# Designing a minibinder for a UspA domain-containing protein

Target, a UspA domain-containing protein: MLSHLLVGYDGSESAKHAFQFAVELARLCQARIRVVSVLQVSEGGADACALLMAETNNERLEEIRSELAALAPAAMDRIEIVVLHGSPGDLILEQVRQYDIDHIVLGHTERGALARWLVGSVSADMLARAHLPVTIVP

Starting minibinder: MIIIFMPFGKAYEAIARELEKQFNAEEAEKIRVVETPGDDRLYSEEDIKAIIEVIKKAIRENR

Modelled complex:
Amino acid sequence: MLSHLLVGYDGSESAKHAFQFAVELARLCQARIRVVSVLQVSEGGADACALLMAETNNERLEEIRSELAALAPAAMDRIEIVVLHGSPGDLILEQVRQYDIDHIVLGHTERGALARWLVGSVSADMLARAHLPVTIVP
Amino acid sequence: MIIIFMPFGKAYEAIARELEKQFNAEEAEKIRVVETPGDDRLYSEEDIKAIIEVIKKAIRENR
């Protein structure tokens, strides 16, 4: 039985569609949802601005929470949001292992570098290593 | 188009069969199921029904 879904989220329209897909699936299966947003940081400034990065993560997390609450207010009880820094593919696989994820839902878009990390980071290697379904929503 | 990468096995076959059975040609062009390696997770009949219902909703509501 599906119990724990992962949604990749960057705020794009396709990410919102992916989230809504996951909300409906979680509702029917009574599953939890882990929303993962991966931020790219400047490598030269990361250590010097640790306090600013913590504040930026909080701002981004609250932006995401507000956006998701607007899309699916009734589902927020089953949602946990995390903002991470690094390689999206590797981070998603780590989340799958650590939180026992059983289905991944990602948006698909042809826009920008951020959209590439959601879809362009899904590789044959990631799909083979995940050993679970991955749904791509336009 | 919605794409589902799914580990090979009975769940993959069941979803593929339900897509052919429940969707017309126009709808079928909006969804693709691709088999992947691995069979670590067994999906129940309820899970398969839920996935199909969500696909239907997504395709029909997106026009």

All structures and binding outcomes described here were predicted by computation, and none was measured in an assay.

## p.Phe5Leu and p.Lys57Gln

The first candidate combined p.Phe5Leu and p.Lys57Gln, and computed binding stayed about level. In the binder's first strand, Phe5 had rested against target Leu127 and Ile136. Leucine reached Leu127 and Val134, keeping the backbone hydrogen bond to Val134. In the binder's third helix, glutamine replaced a salt bridge to target Glu24 with a hydrogen bond. Both mutations preserved much of the local chemistry, and the starting design remained the incumbent.

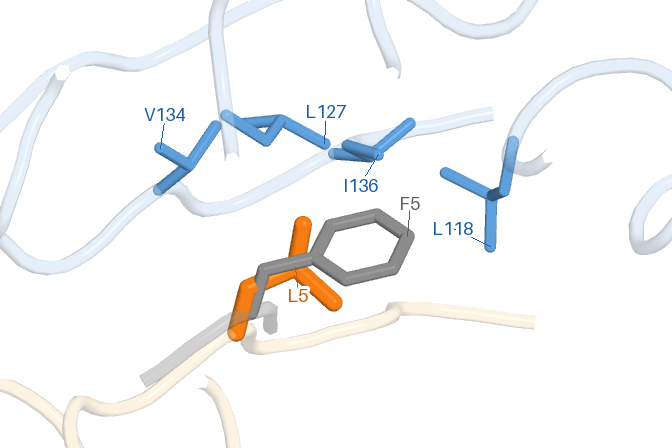
The p.Phe5Leu site, with the old side chain in gray, the new in orange, and target Leu118, Leu127, Val134 and Ile136 in blue. Throughout, dashed lines are the polar contacts of just the one model drawn; a bond that most other predictions lack is treated as absent in the text.

## p.Ile3Thr

With p.Ile3Thr, predicted binding was essentially unchanged. This strand residue held target Ile136 through a backbone hydrogen bond, which threonine made equally well. The mutation was not retained.

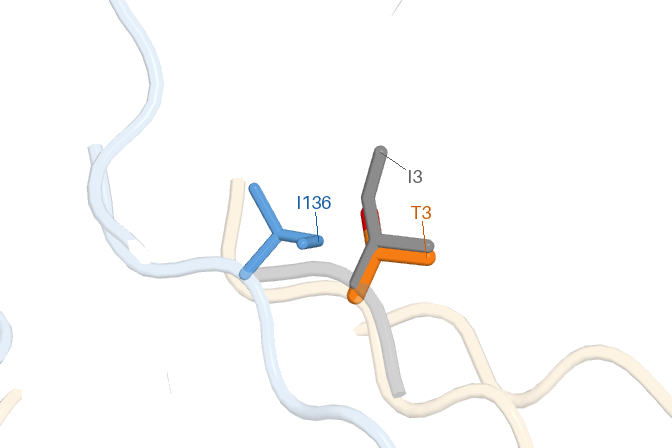
p.Ile3Thr beside target Ile136.

## p.Phe5Gly

The p.Phe5Gly candidate was expected to bind about as well as the incumbent, which stayed. Removing the ring erased its contacts with target Leu127 and Ile136, but the backbone bond to Val134 survived. Binder Ile3 and Thr36 picked up Ile136 and Leu127, respectively, perhaps compensating.

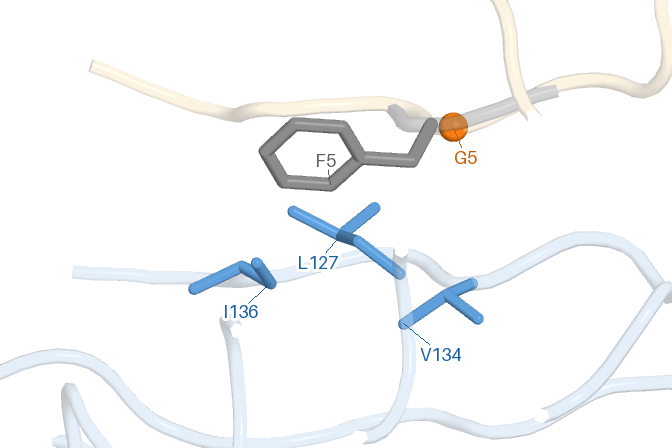
p.Phe5Gly with target Leu127, Val134 and Ile136.

## p.Ser44Leu and p.Ala50Val

Pairing p.Ser44Leu with p.Ala50Val left computed binding much as before. The loop leucine settled against target Met1, which serine had only grazed, and the helical valine touched target Cys29 as well as Leu28. Possibly offsetting this, binder Tyr43 lost its hydrogen bond to target Asp102, and binder Ile51 left target Leu25. Neither mutation was kept.

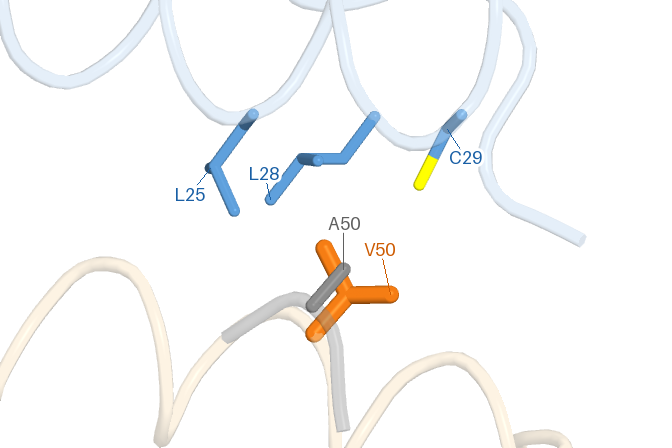
p.Ala50Val with target Leu25, Leu28 and Cys29.

## p.Ile2Thr and p.Ala50Ser

The candidate carrying p.Ile2Thr and p.Ala50Ser was predicted to bind more weakly and was discarded. Threonine lost the strand isoleucine's faint contact with target Phe21, while serine still lay against target Leu28. Both mutations put hydroxyl groups near nonpolar surfaces, a plausible cost that could not be assigned to either alone.

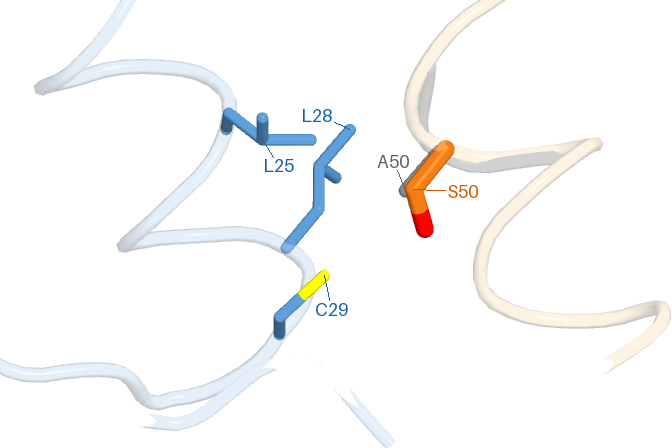
p.Ala50Ser with target Leu25, Leu28 and Cys29.

## p.Ile3Val

p.Ile3Val made no appreciable difference to predicted binding and was not adopted. Like threonine, valine preserved the hydrogen bond to target Ile136. All three residues are β-branched and suit a strand, so this position apparently contributed mainly its backbone.

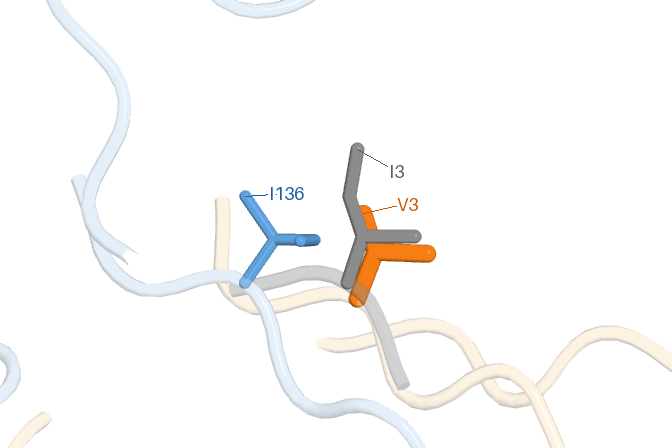
p.Ile3Val beside target Ile136.

## p.Arg41Glu

Computed binding held steady after p.Arg41Glu, and the incumbent stood. The loop arginine had leaned on target Leu132, whereas glutamate found no lasting partner. Neither that contact nor the positive charge seemed essential.

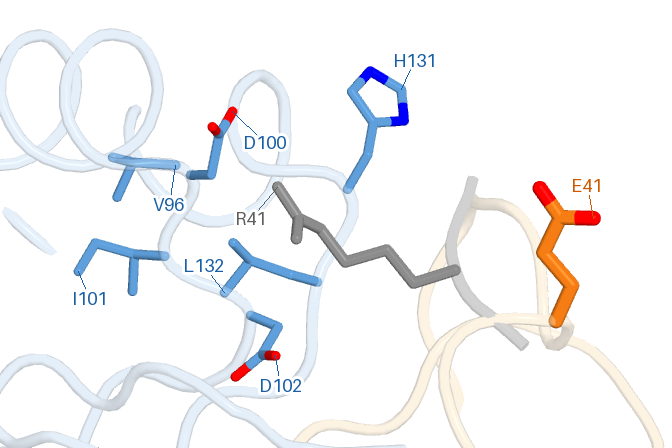
p.Arg41Glu with target residues including Asp100, Asp102, His131 and Leu132.

## p.Met1Trp

With p.Met1Trp, the modelled interface deteriorated, and the candidate was dropped. Old and new residues at the binder's N-terminus both merely brushed target Ile136 and Pro138, so the bulky indole gained nothing. Binder Ile4 left target Thr135, but that had also happened in neutral candidates. The contacts did not explain the decline.

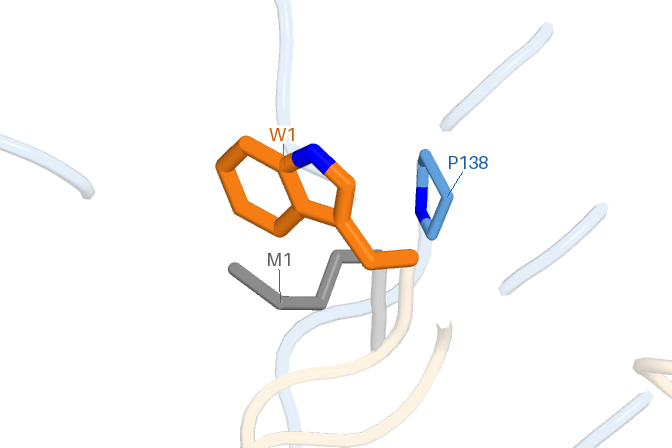
p.Met1Trp near target Pro138.

## p.Glu46Lys and p.Val54Ala

The helix mutations p.Glu46Lys and p.Val54Ala gave a candidate of similar predicted strength, leaving the incumbent in place. Position 46 remained peripheral, skimming target Met1 and now Leu28. Alanine retained valine's contacts with target Phe21, Glu24 and Leu25, suggesting that the helices lay close enough for a methyl group to suffice.

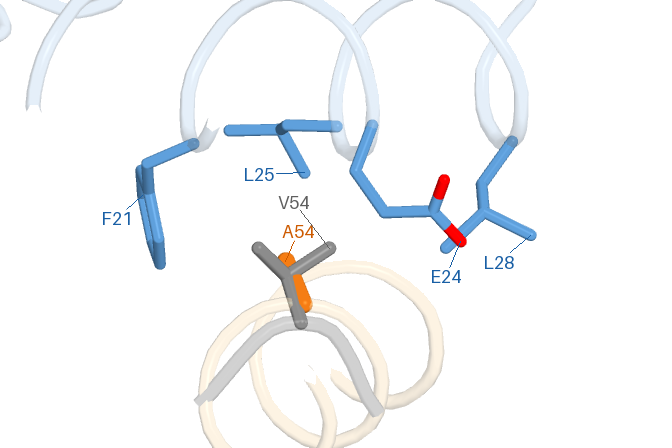
p.Val54Ala with target Phe21, Glu24, Leu25 and Leu28.

## p.Ile2Ala and p.Ala50Leu

Computed binding went down with p.Ile2Ala and p.Ala50Leu, and the pair was rejected. Leu50 added target Cys29 to the existing Leu28 contact, while Ala2 lost light contacts with target Phe21 and Thr135. The binder's strand also appeared to slip: Ile4 took over from Ile3 the backbone bond to target Ile136, and Phe5 left target Leu127.

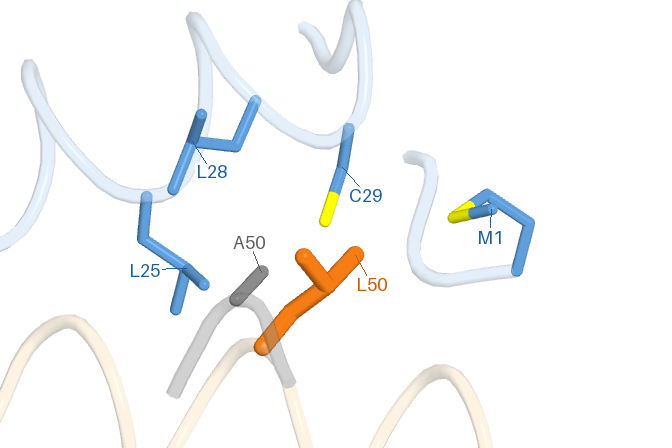
p.Ala50Leu with target Met1, Leu25, Leu28 and Cys29.

## p.Ala50Leu

Alone, p.Ala50Leu left predicted binding about the same and was not kept. Leucine again reached target Leu28 and Cys29, this time with the strand pairing intact. That implicated p.Ile2Ala in the preceding decline. Despite its sparse contacts, binder Ile2 may have helped hold the strand in register.

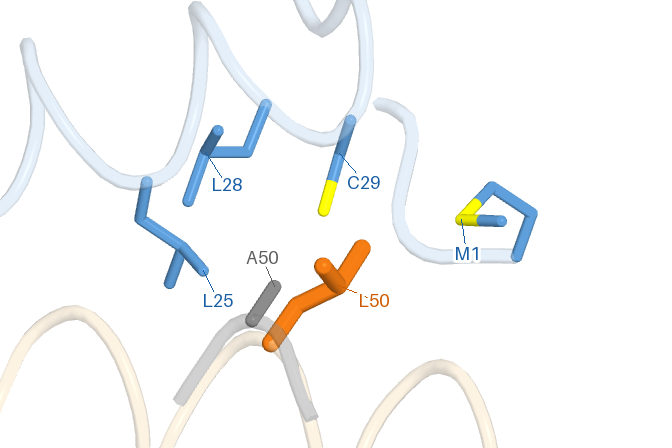
p.Ala50Leu as a single mutation, with target Met1, Leu25, Leu28 and Cys29.

## p.Phe5Trp and p.Val54Lys

The candidate with p.Phe5Trp and p.Val54Lys was expected to be a much weaker binder and was abandoned. No reliable bound arrangement emerged, so its contacts could not be read. Tryptophan might have crowded target Leu127 and Ile136, or lysine might have forced a long, charged side chain against target Phe21 and Leu25. The two effects were not separated.

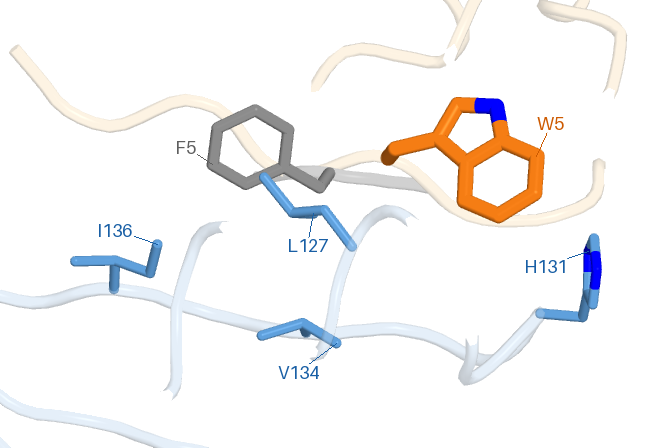
p.Phe5Trp with target Leu127, His131, Val134 and Ile136.

## p.Ile2Pro and p.Arg41Ser

Together, p.Ile2Pro and p.Arg41Ser were predicted to weaken binding, so the incumbent stayed. Serine gave up target Leu132, a loss already tolerated with glutamate. Proline, which lacks an amide hydrogen and fits strands poorly, was the likelier cause. As with alanine there, the light contacts with target Phe21 and Thr135 vanished, and the bond to target Ile136 passed from binder Ile3 to Ile4.

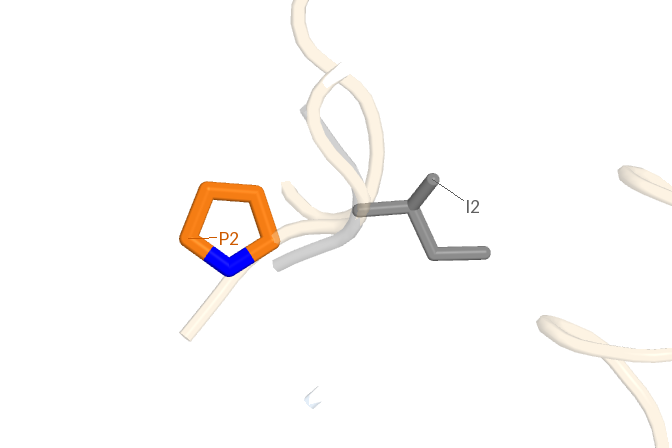
p.Ile2Pro, with the old binder laid onto the new pose and no target residue close enough to draw.

## p.Asp39Pro

Computed binding went up with p.Asp39Pro, and this candidate became the incumbent. The loop aspartate had had no consistent partner, but proline nestled against target His131. Binder Pro7 also reached His131 while leaving Pro133, and binder Ile51 gained target Leu2. The proline ring probably offered a nonpolar face to the histidine while restricting the loop's motion.

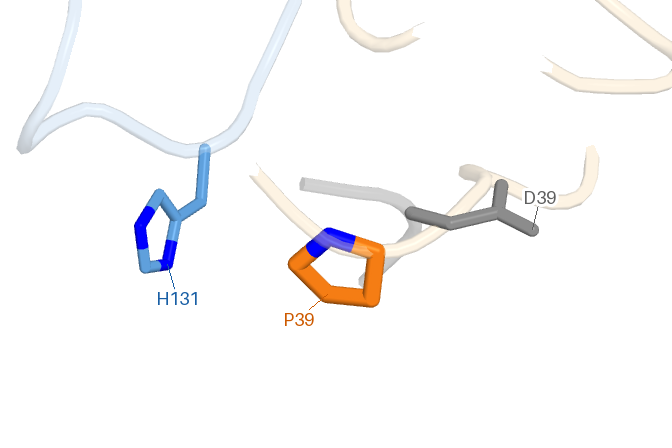
p.Asp39Pro beside target His131.

## p.Pro7Ile and p.Pro37Ser

On the new incumbent, p.Pro7Ile and p.Pro37Ser made the modelled interface deteriorate sharply, and both were discarded. In the binder's loops, Pro7 had touched target His131 and Leu132, and Pro37 target Ala128. Ser37 only grazed His131. Ile7 moved to target Leu127 and took over the backbone bond to Val134 from binder Phe5, while binder Ile3 lost its bond to target Ile136. Unlike proline, isoleucine can donate a backbone hydrogen bond, which may have invited the shifted pairing, although the serine could have contributed.

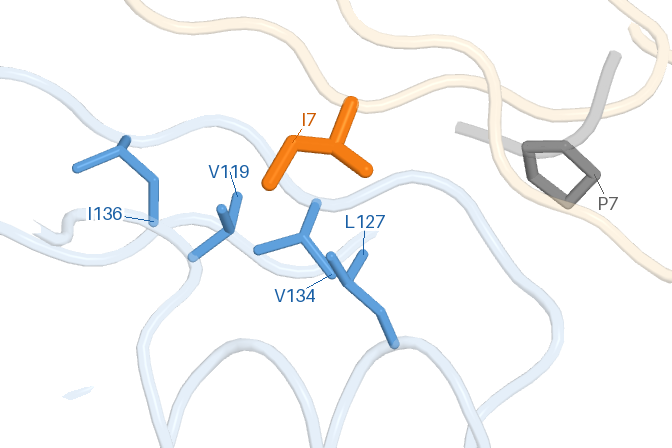
p.Pro7Ile with target Val119, Leu127, Val134 and Ile136, the old binder laid onto the new pose.

## p.Met1Pro and p.Arg41Pro

The candidate adding p.Met1Pro and p.Arg41Pro was predicted to bind more tightly and replaced the incumbent. Binder Pro1, like methionine, scarcely touched target Ile136 and Pro138. Pro41 lay against target Pro133 instead of Leu132. Beside it, binder Leu42 formed a backbone hydrogen bond with target Met1, and binder Tyr43 regained one with target His103. These changes suggested a better-positioned loop, though neither proline was tested alone.

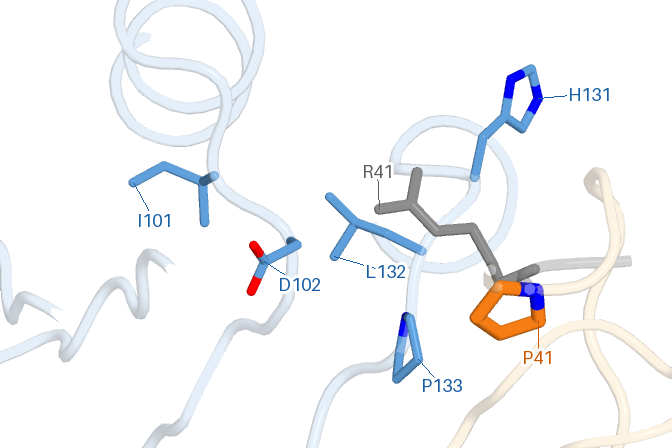
p.Arg41Pro with target Ile101, Asp102, His131, Leu132 and Pro133.

## p.Ile2Val and p.Asp47Glu

Introducing p.Ile2Val and p.Asp47Glu gave a weaker predicted binder, which was set aside. Valine kept isoleucine's faint contacts. In the helix, glutamate preserved aspartate's contacts with target Met1 and Leu2, including the hydrogen bond to the Leu2 backbone, and added Cys29. However, binder Tyr43 lost its bond to the backbone of target Asp102. The longer acid may have disturbed this network, but valine's share was unresolved.

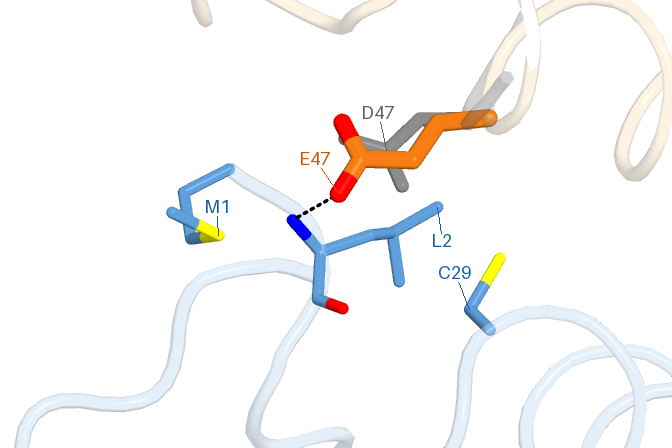
p.Asp47Glu with target Met1, Leu2 and Cys29.

## p.Ile55Arg

Computed binding fell steeply with p.Ile55Arg, and the incumbent was retained. Arginine maintained this helix position's contact with target Phe21 and even added a hydrogen bond to target Thr135. That bond presumably could not repay the cost of placing a charged group where isoleucine had provided compact, nonpolar packing.

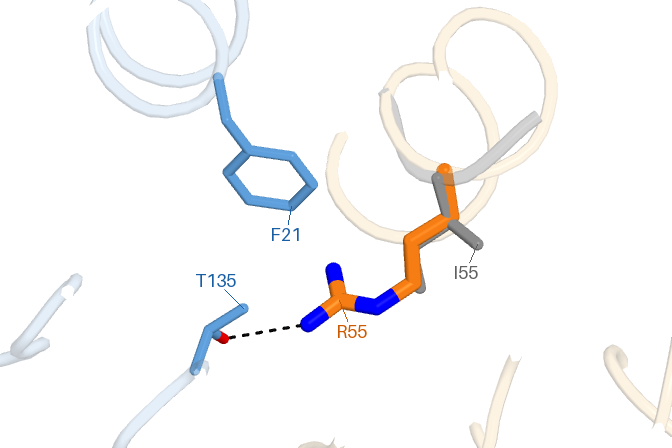
p.Ile55Arg with target Phe21 and Thr135.

## p.Ile2Val and p.Ala58Tyr

With p.Ile2Val and p.Ala58Tyr, expected binding matched the incumbent's, and neither was adopted. Valine again preserved the light contacts at position 2. Where the helical alanine had just reached target Phe21, tyrosine spread across Phe21, Val137 and Pro138 and hydrogen-bonded to the Pro138 backbone. Either these additions mattered little or they offset a cost of valine. If valine was harmless, p.Asp47Glu explained the earlier decline.

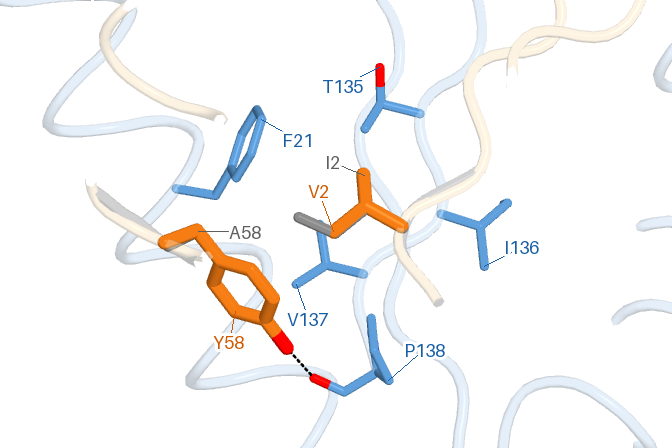
p.Ile2Val and p.Ala58Tyr with target Phe21, Thr135, Ile136, Val137 and Pro138.

## The final design

The best design carried p.Met1Pro, p.Asp39Pro and p.Arg41Pro. Its interface was confidently modelled, and it was predicted to bind much more tightly than the starting design.

Final sequence: PIIIFMPFGKAYEAIARELEKQFNAEEAEKIRVVETPGPDPLYSEEDIKAIIEVIKKAIRENR

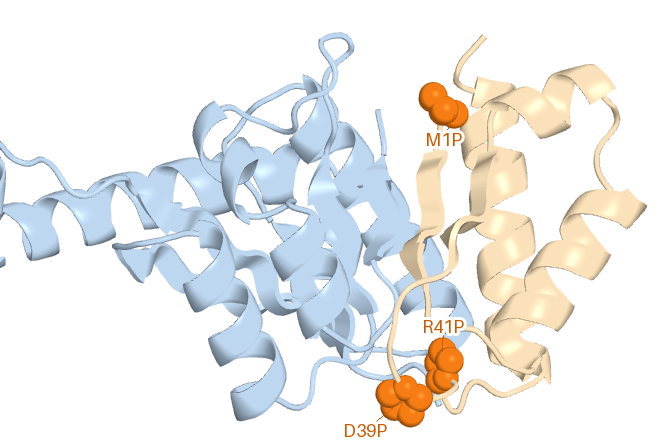
The final complex, with the target in pale blue, the binder in pale orange, and side chains that differ from the start as orange spheres.

## What this target wants from a binder

The predictions favored a strand held in register, with backbone bonds from binder positions 3 and 5 to target Ile136 and Val134. Position 3 accepted other β-branched residues, and position 5 tolerated smaller ones. Isoleucine was the safest choice at position 2, where threonine, alanine and proline appeared only in weaker predicted binders.

In the binder's loops, the models favored proline at 39 and, alongside Pro1, at 41, facing target His131 and Pro133. They also supported keeping Pro7 and Pro37, together with Tyr43 and the short acid Asp47, which hydrogen-bonded to target Asp102, His103 and Leu2.

Against target Phe21, Leu25 and Leu28, the predictions favored nonpolar side chains at binder positions 50, 51, 54 and 55, with a polar partner for target Glu24 at 57. Enlarging positions 44, 50 or 58 brought no evident gain. The changes to avoid were arginine at 55, tryptophan at 1, tryptophan at 5 combined with lysine at 54, and any that shifted the strand's pairing.